The target is holo-[acyl-carrier-protein] synthase.

Target sequence: MKVIGIGIDVVEVDRIKSSVEEFSERFLNRVFTKSEQEYCHKQKMPELHLAARFAAKEAVAKAFGTGIGTELGWLDMEILRKESGEPEVQLRGDAKEYARQRRVKQIMVSLTHAKQYAAANAVILGT

Starting binder, a nanobody (VHH) numbered sequentially along the chain: QVQLVESGGGLVQAGGSLRLSCAASRRTSSFYSMAWFRQAPGKEREFVAKIVWKDDTTTYGDSVKGRFTISRDNAEYLVYLQMDSLKPEDTAVYYCAASERDSLSNEEFIFPYWGQGTQVTVSS

Predicted starting complex, target first:
């Protein structure tokens, strides 16, 4: 088991807030699954949680060393929470097959946010 | 404060060429990437081309691959879009955009800095 890649991303919460205000459903539905949107909108400040998930998806893409698009789409990544409260990445569709072809065994993520910023990192482990 | 100004737009016949320029108020190497987008009437803004400063990696939208070329000048204040084999479908307002963020996405919401746009009209 070895590290295939590491990624990190930081995003200004105001950039996410502006994207929601300017693009509304077009931005939300392009980047976030329905489940992610429902979770984030139940929080006191949804923008913080949306920004953290945005950063997480960027960090995963950076860890793969690929763009967000055909092989690894925004909606092919879903950020979930375990019962423990820890974040987890679930890959779907073409991204799941892409990860298998890259011999990925585990994707680990960590997310955080403050008032102005959200950040995430990702570590990809495999053979 | 970042300012981006597009120029070089105009009217051209199908099959023709145009070169767009984007002048930046600071060195282009101060950004991670710069891009061109376009918007036809009644359409959403569409990604055209991107250049990453660090390694000159270029990316193109499917509809313009092989016809358009993004580049930058040696003085590092201009980004160009060379448009060849123009079609009426290329008619749009063309926007220059820039970002300091190292993002692998070509979505318009990645870019916080935008020019006011320059009109390109391709007639048959």
């Amino acid at each position: 088991m070895k590290v295939i890649g590491i990624g990190i991303d930081v995003v200004e919460v105001d950039r996410i807030k502006s994207s929601v205000e300017e693009f509304s459903e077009r931005f939300l539905n392009r980047v976030f699954t329905k489940s992610e949107q429902e979770y984030c909108h139940k929080q006191k400040m949804p923008e913080l949680h949306l920004a953290a998930r945005f950063a997480a998806k960027e960090a995963v893409a950076k860890a793969f060393g690929t763009g967000i698009g055909t092989e690894l789409g925004w909606l092919d990544m879903e950020i979930l929470r375990k019962e423990s409260g820890e974040p987890e990445v679930q890959l779907r569709g073409d991204a799941k097959e892409y990860a298998r072809q890259r011999r990925v065994k585990q994707i680990m993520v960590s997310l955080t946010h403050a008032k102005q910023y959200a950040a995430a990192n990702a570590v990809i482990l495999g053979t | 404060q970042v300012q981006l100004v597009e120029s070089g737009g105009g009217l051209v016949q199908a099959g023709g060429s145009l070169r767009l320029s984007c002048a930046a108020s600071r060195r282009t190497s101060s950004f991670y990437s710069m891009a061109w987008f376009r918007q036809a009437p009644g359409k959403e803004r569409e990604f055209v081309a991107k250049i990453v400063w660090k390694d000159d990696t270029t990316t193109y939208g499917d509809s313009v691959k092989g016809r358009f070329t993004i580049s930058r000048d040696n003085a590092e204040y201009l980004v160009y879009l060379q448009m060849d084999s123009l079609k009426p479908e290329d008619t749009a307002v063309y926007y220059c955009a820039a970002s300091e963020r190292d993002s692998l996405s070509n979505e318009e919401f990645i870019f916080p800095y935008w020019g006011q746009g320059t009109q390109v009209t391709v007639s048959s």

Every structure here is a computed model, and every verdict on binding comes from those models and how well their interfaces score, not from a measurement.

## Design 1: E107D

The swap E107D, in the long CDR3 loop, is predicted to be advantageous. E107 lies against the target's R30 and forms a salt bridge with it. D107 keeps the salt bridge and adds an H-bond to the target's W74, while the neighboring F109 now also touches R30. The shorter acid probably suits this spot better while keeping the charge that R30 attracts. D107 is carried forward.

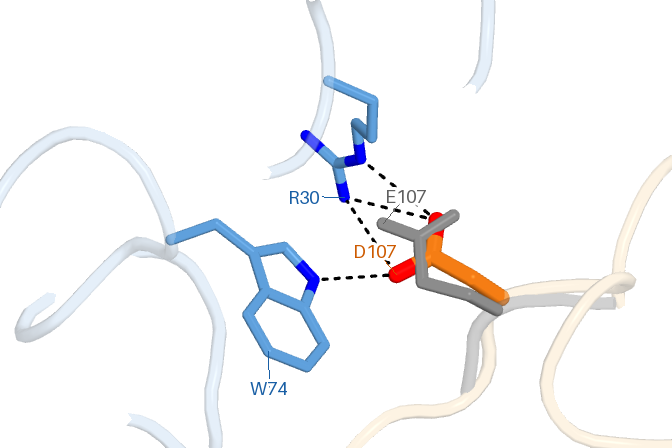
Close-up of E107D, with the old side chain in gray, the new one in orange, and the target's R30 and W74 in blue. Throughout, dashed lines are the polar contacts of just the one model drawn; the text goes by what most predictions agree on, which may be fewer bonds.

## Design 2: I110A

I110A, also in CDR3, is predicted to be damaging, though not drastically so. In the best design so far, I110 makes only light contact with the target's R15, F54 and E58. A110 keeps just a trace of contact with R15, and L104 loses a backbone-to-backbone H-bond with the target's I68. The likely cost is lost greasy bulk beside F54. I110 stays.

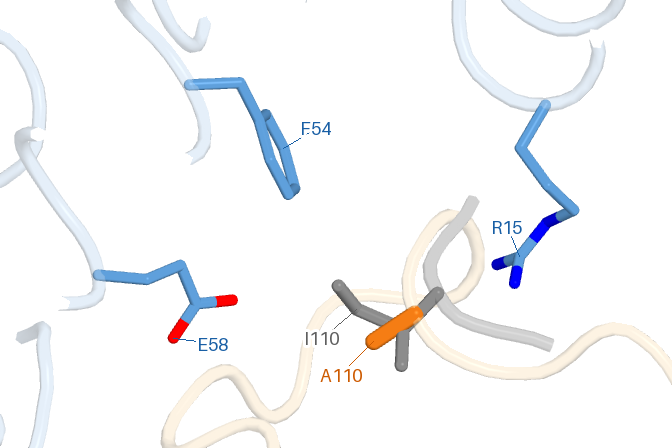
Close-up of I110A near the target's R15, F54 and E58.

## Design 3: F109Y

F109Y adds a single hydroxyl to a CDR3 side chain, and it is predicted to be severely damaging. F109 sits among the target's F23, F27, R30, V31, F54 and W74, and its backbone H-bonds to R15. Y109 keeps only F23, F27 and R30, and the backbone bond goes too. A polar hydroxyl is probably unwelcome in so greasy a pocket. F109 stays.

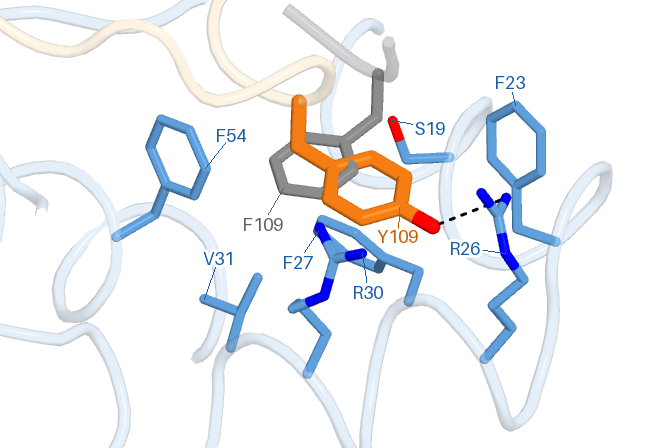
Close-up of F109Y among the target's S19, F23, R26, F27, R30, V31 and F54.

## Design 4: E108F/I110A

Two CDR3 swaps are made together, E108F/I110A, and the pair is predicted to be severely damaging. E108 rests on the target's F23 and forms a salt bridge with R26; I110 lightly touches R15, F54 and E58. With both changed, the model finds no reliable placement for the binder. I110A alone costs less, so losing the acid that faces R26 probably adds to the harm, but E108F is not tested by itself. Neither swap is kept.

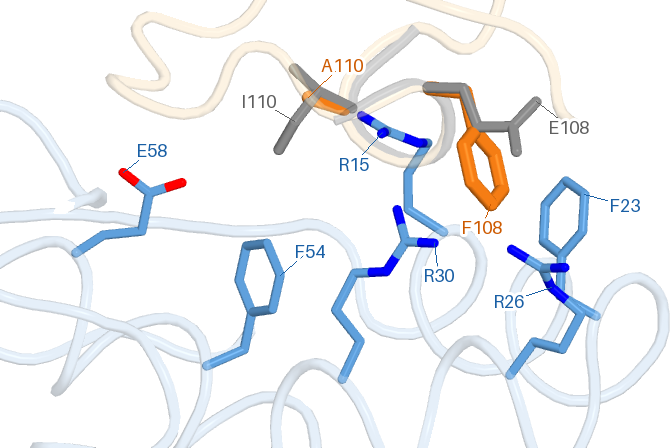
Close-up of E108F/I110A, with the target's R15, F23, R26, R30, F54 and E58.

## Design 5: I110W

I110W goes the other way in size from I110A. It too is predicted to be damaging, and by a large margin. The light contacts of I110 with the target's R15, F54 and E58 give way to a model with no trustworthy pose. Tryptophan is probably too bulky for this place, just as alanine seems too small. The best design so far keeps I110.

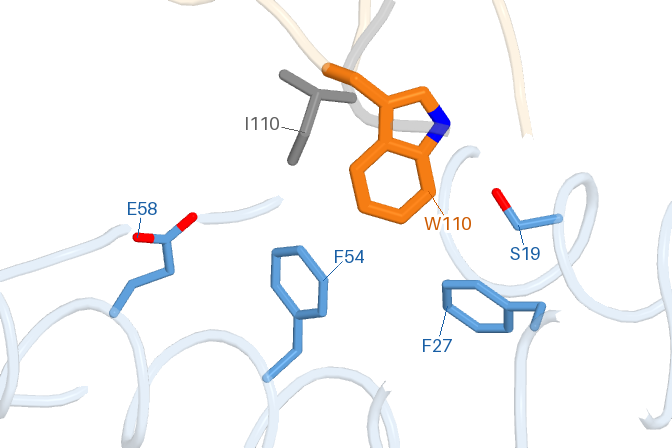
Close-up of I110W near the target's S19, F27, F54 and E58.

## Design 6: L104A

L104A trims a CDR3 side chain to a single methyl group, and the change is predicted to be advantageous. L104 lies against the target's A61, K62 and G67. A104 gives up A61 and K62, keeps G67 and gains contact with I68. The backbone H-bonds to E58 and I68 both remain. Fewer side-chain contacts don't obviously explain a gain; perhaps the smaller residue simply fits more easily. A104 is carried forward.

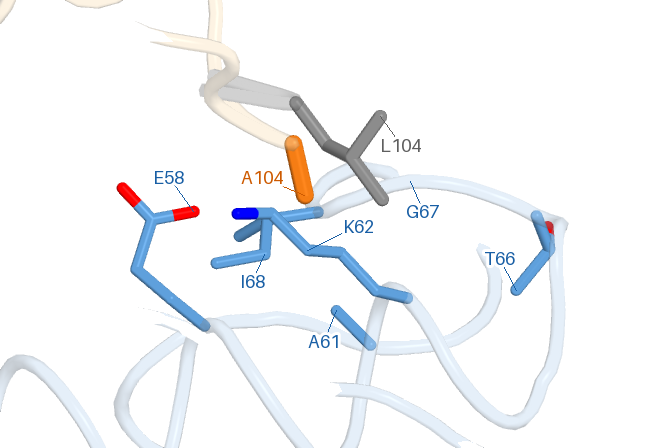
Close-up of L104A near the target's E58, A61, K62, T66, G67 and I68.

## Design 7: D102N

D102N removes a negative charge from CDR3 and is predicted to be tolerated, with little change either way. In the best design so far, the contact at this position is an H-bond from the binder's backbone to the target's K62, and N102 makes the same one. Since the side chain isn't what holds K62, its charge probably matters little. The swap brings no gain, so D102 stays.

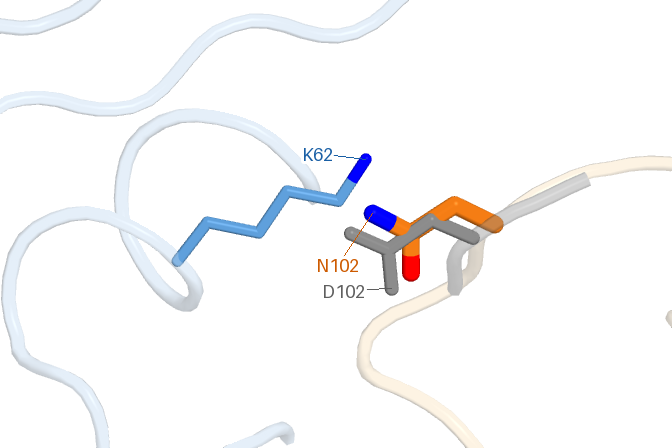
Close-up of D102N beside the target's K62.

## Design 8: D107G

D107G removes the whole side chain at the position improved in the first design, and it is predicted to be severely damaging. The salt bridge with the target's R30 and the H-bond to W74 both vanish, and A104 loses its contact with I68. The binder's framework residue E44 does pick up a salt bridge with R30, but this evidently doesn't make up the loss. An acid at 107 itself seems to be needed. D107 stays.

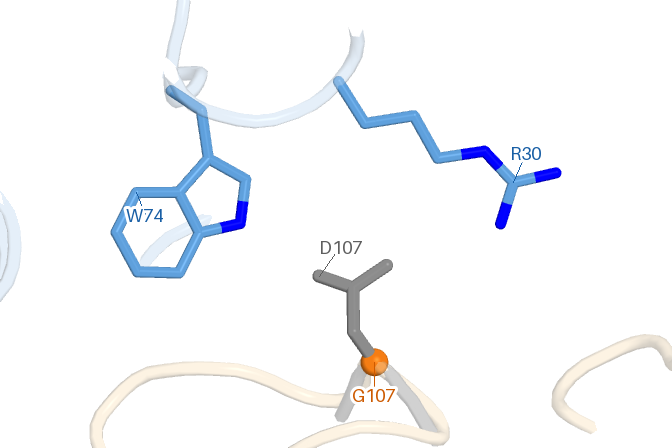
Close-up of D107G beside the target's R30 and W74.

## Design 9: F109Y

F109Y returns, now in a binder that also carries A104. Once more it is predicted to be severely damaging. The contacts change as before: Y109 keeps the target's F23, F27 and R30 but loses V31, F54, W74 and the backbone H-bond to R15. Trimming position 104 has not made room for a hydroxyl, which again probably sits poorly among greasy side chains. F109 stays.

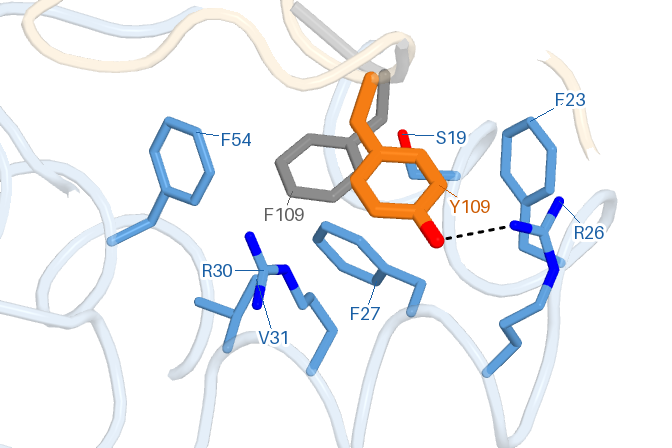
Close-up of F109Y in the A104 background, with the target's S19, F23, R26, F27, R30, V31 and F54.

## Design 10: W53L

W53L moves to CDR2, and it is predicted to be tolerated, with no real change. Neither W53 nor L53 has a lasting contact with the target. The only difference noted is that the binder's E44 no longer rests against the target's R26. A side chain that doesn't reach the target can probably be changed with little effect on the interface. W53 stays.

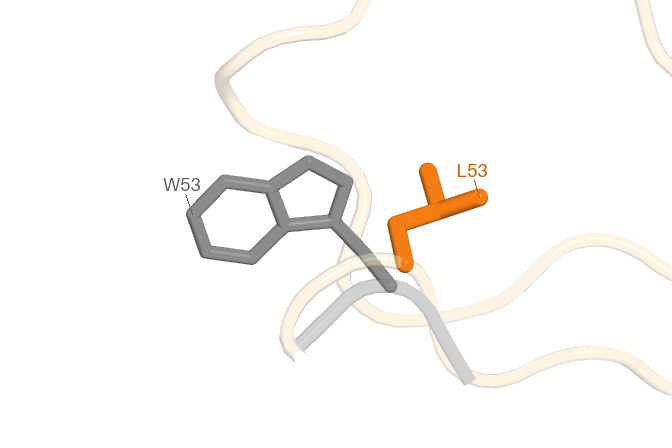
Close-up of W53L, where no target residue is close enough to be drawn.

## Design 11: S105P

S105P puts a proline in the middle of CDR3, and it is predicted to be severely damaging. S105 is a small residue lying against the target's I68 and W74. With P105, the model no longer places the binder with any confidence. Proline restricts the backbone, so it may keep the loop from taking the shape its neighbors rely on. S105 stays.

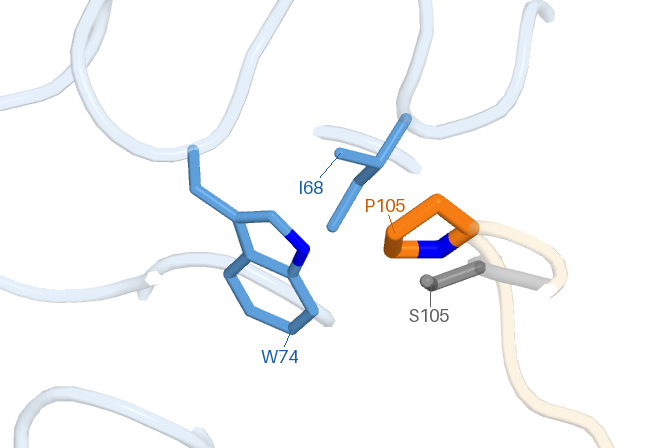
Close-up of S105P, the variant laid onto the earlier design's pose, with the target's I68 and W74.

## Design 12: R101Y/D102N

R101Y/D102N changes two neighbors in CDR3, and together they are predicted to be tolerated, about level with the best design so far. R101 forms salt bridges with the target's D9 and E58, H-bonds to the backbone of V10 and touches V11. Y101 swaps these for H-bonds to D9 and E58 and broad packing on D9, V11, R15, F54 and E58. N102 keeps the backbone H-bond to K62. Elsewhere, E44 loses its contacts with R26, and the backbone H-bond to R15 passes from F109 to I110. Tyrosine's ring and hydroxyl can plausibly stand in for arginine's charge. Neither swap is kept.

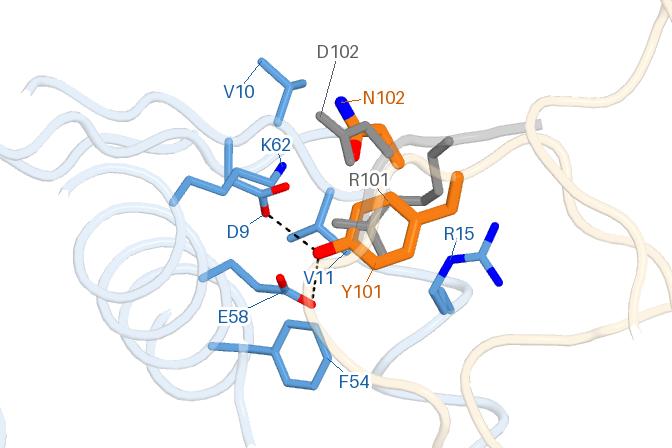
Close-up of R101Y/D102N, with the target's D9, V10, V11, R15, F54, E58 and K62.

## Design 13: R101F/F111R

R101F/F111R again changes position 101, this time along with F111, which only grazes the target's R15. The pair is predicted to be severely damaging, and the model offers no dependable pose. Phenylalanine has a ring but no polar group to answer D9 and E58, and arginine at 111 brings a positive charge near R15. Either could be at fault, and the two aren't separated. Both positions revert.

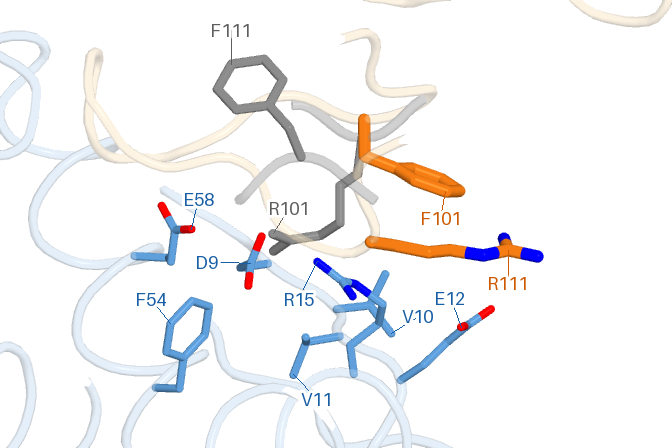
Close-up of R101F/F111R, the variant laid onto the earlier design's pose, with the target's D9, V10, V11, E12, R15, F54 and E58.

## Design 14: D107K/P112T

D107K/P112T joins a charge reversal to a swap at the far end of CDR3, and it is predicted to be severely damaging. D107 holds the target's R30 by a salt bridge and W74 by an H-bond, while P112 lies against R15. The model gives the changed binder no convincing pose. Lysine facing R30 sets like charges together, the likelier culprit, though P112T isn't tested alone. Neither swap is kept.

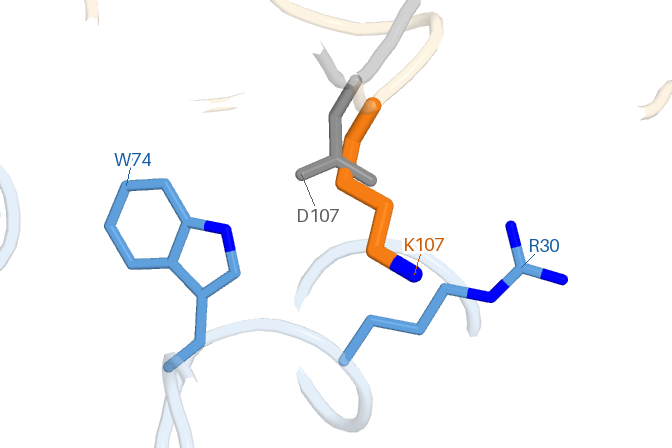
Close-up of the D107K swap beside the target's R30 and W74.

## Design 15: F109A

F109A cuts the central aromatic side chain down to a methyl group, and it is predicted to be severely damaging. A109 keeps the backbone H-bond to the target's R15 but, of the pocket, touches only F27. Nearby, D107 loses its H-bond to W74, E108 its salt bridge with R26, and P112 its contact with R15. The backbone bond is evidently not enough without a large side chain to fill the pocket. F109 stays.

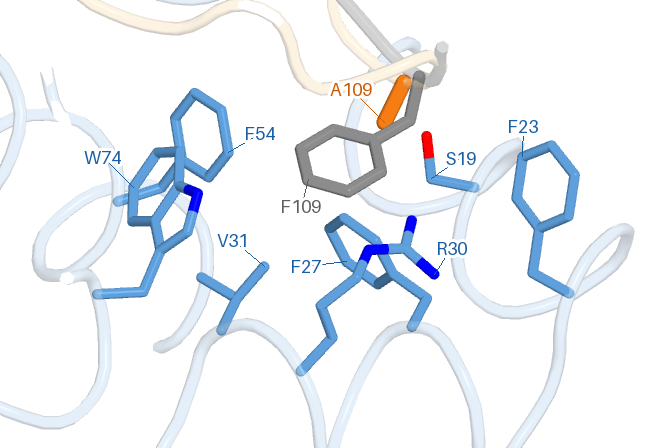
Close-up of F109A among the target's S19, F23, F27, R30, V31, F54 and W74.

## Design 16: F109Q

F109Q puts a polar, non-aromatic side chain in the same pocket, and it is predicted to be severely damaging. F109's contacts with the target's F23, F27, R30, V31, F54 and W74 have no dependable replacement, because the model doesn't settle on a pose. An amide is probably a poor match for these mostly greasy surroundings. F109 stays.

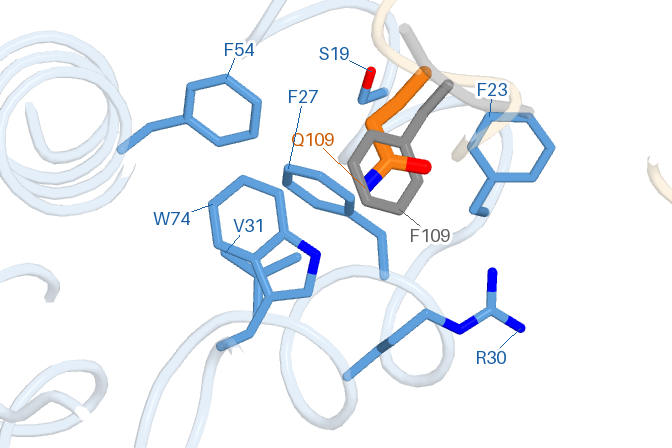
Close-up of F109Q among the target's S19, F23, F27, R30, V31, F54 and W74.

## Design 17: R101Y/P112K

R101Y/P112K brings tyrosine back at 101, now with lysine at 112, and the pair is predicted to be advantageous. Y101 again H-bonds to the target's D9 and E58 and packs on D9, V11, R15, F54 and E58. K112 gives up proline's contact with R15 and finds no lasting one of its own. The backbone H-bond to R15 again passes from F109 to I110, and E44 no longer rests on R26. Y101's wide contact may help, but it was only level alongside D102N, so the gain belongs to the pair. Both swaps are carried forward.

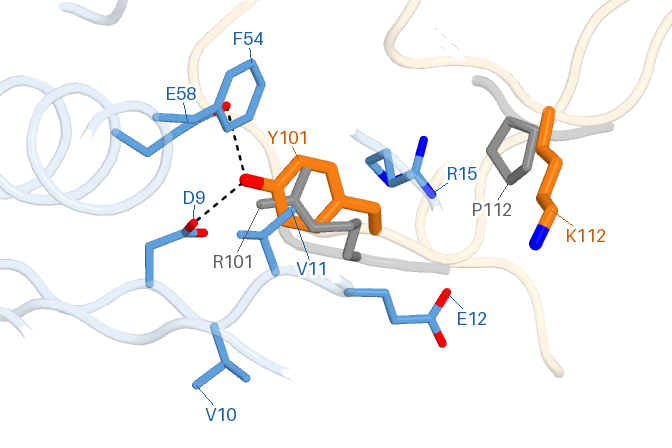
Close-up of R101Y/P112K, with the target's D9, V10, V11, E12, R15, F54 and E58.

## Design 18: S99D

S99D, near the start of CDR3, is predicted to be tolerated, with no clear gain. S99 only brushes the target's R15, whereas D99 forms a salt bridge with it. The contacts don't explain why this adds so little; perhaps a single charge pair at this spot isn't worth much. S99 stays.

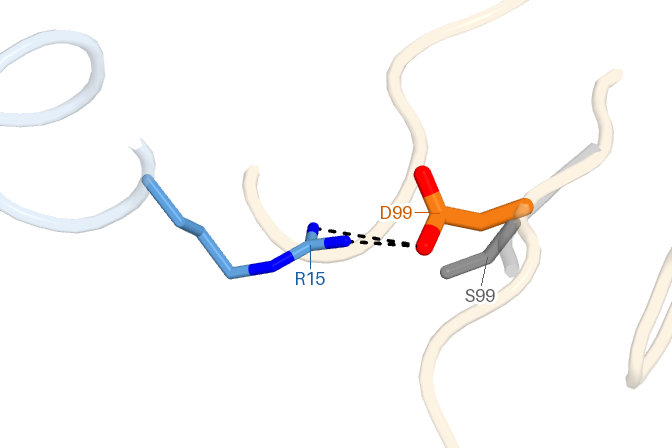
Close-up of S99D beside the target's R15.

## The final binder

The best design overall carries E107D, L104A, R101Y and P112K, and it is predicted to be far better than the start.

Final binder sequence: QVQLVESGGGLVQAGGSLRLSCAASRRTSSFYSMAWFRQAPGKEREFVAKIVWKDDTTTYGDSVKGRFTISRDNAEYLVYLQMDSLKPEDTAVYYCAASEYDSASNDEFIFKYWGQGTQVTVSS

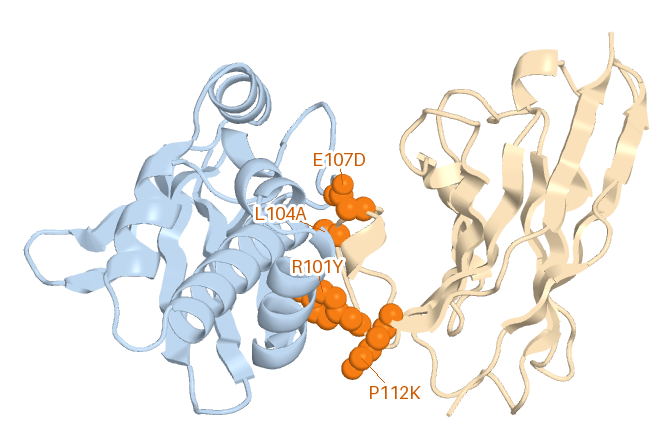
The whole final complex, with the target in pale blue, the binder in pale orange, and the side chains that differ from the start as orange spheres.

## What this target wants from a binder

The predictions favor a CDR3 that does nearly all the work. Its anchor is position 109, which needs phenylalanine: the target's F23, F27, V31, F54 and W74 form a greasy pocket, and tyrosine, alanine and glutamine all fail there.

Around it, charge should match the target's arginines. Position 107 wants an acid facing R30, with aspartate favored over glutamate; glycine fails, and so does lysine, though only in a pair. The acid at 108, paired with R26, is best kept, but its one replacement was also tested in a pair.

Size matters at the edges. Position 110 favors isoleucine over smaller alanine or larger tryptophan, 104 favors alanine over leucine, and 105 should avoid proline. At 101, tyrosine can both pack and H-bond near D9 and E58. It does well beside K112 and holds level beside N102, while phenylalanine fails in a pair that leaves the cause open.

Positions 53, 99 and 102 tolerated the swaps tried, so they offer freedom more than gain. Above all, avoid polar groups in the pocket and positive charge facing R30.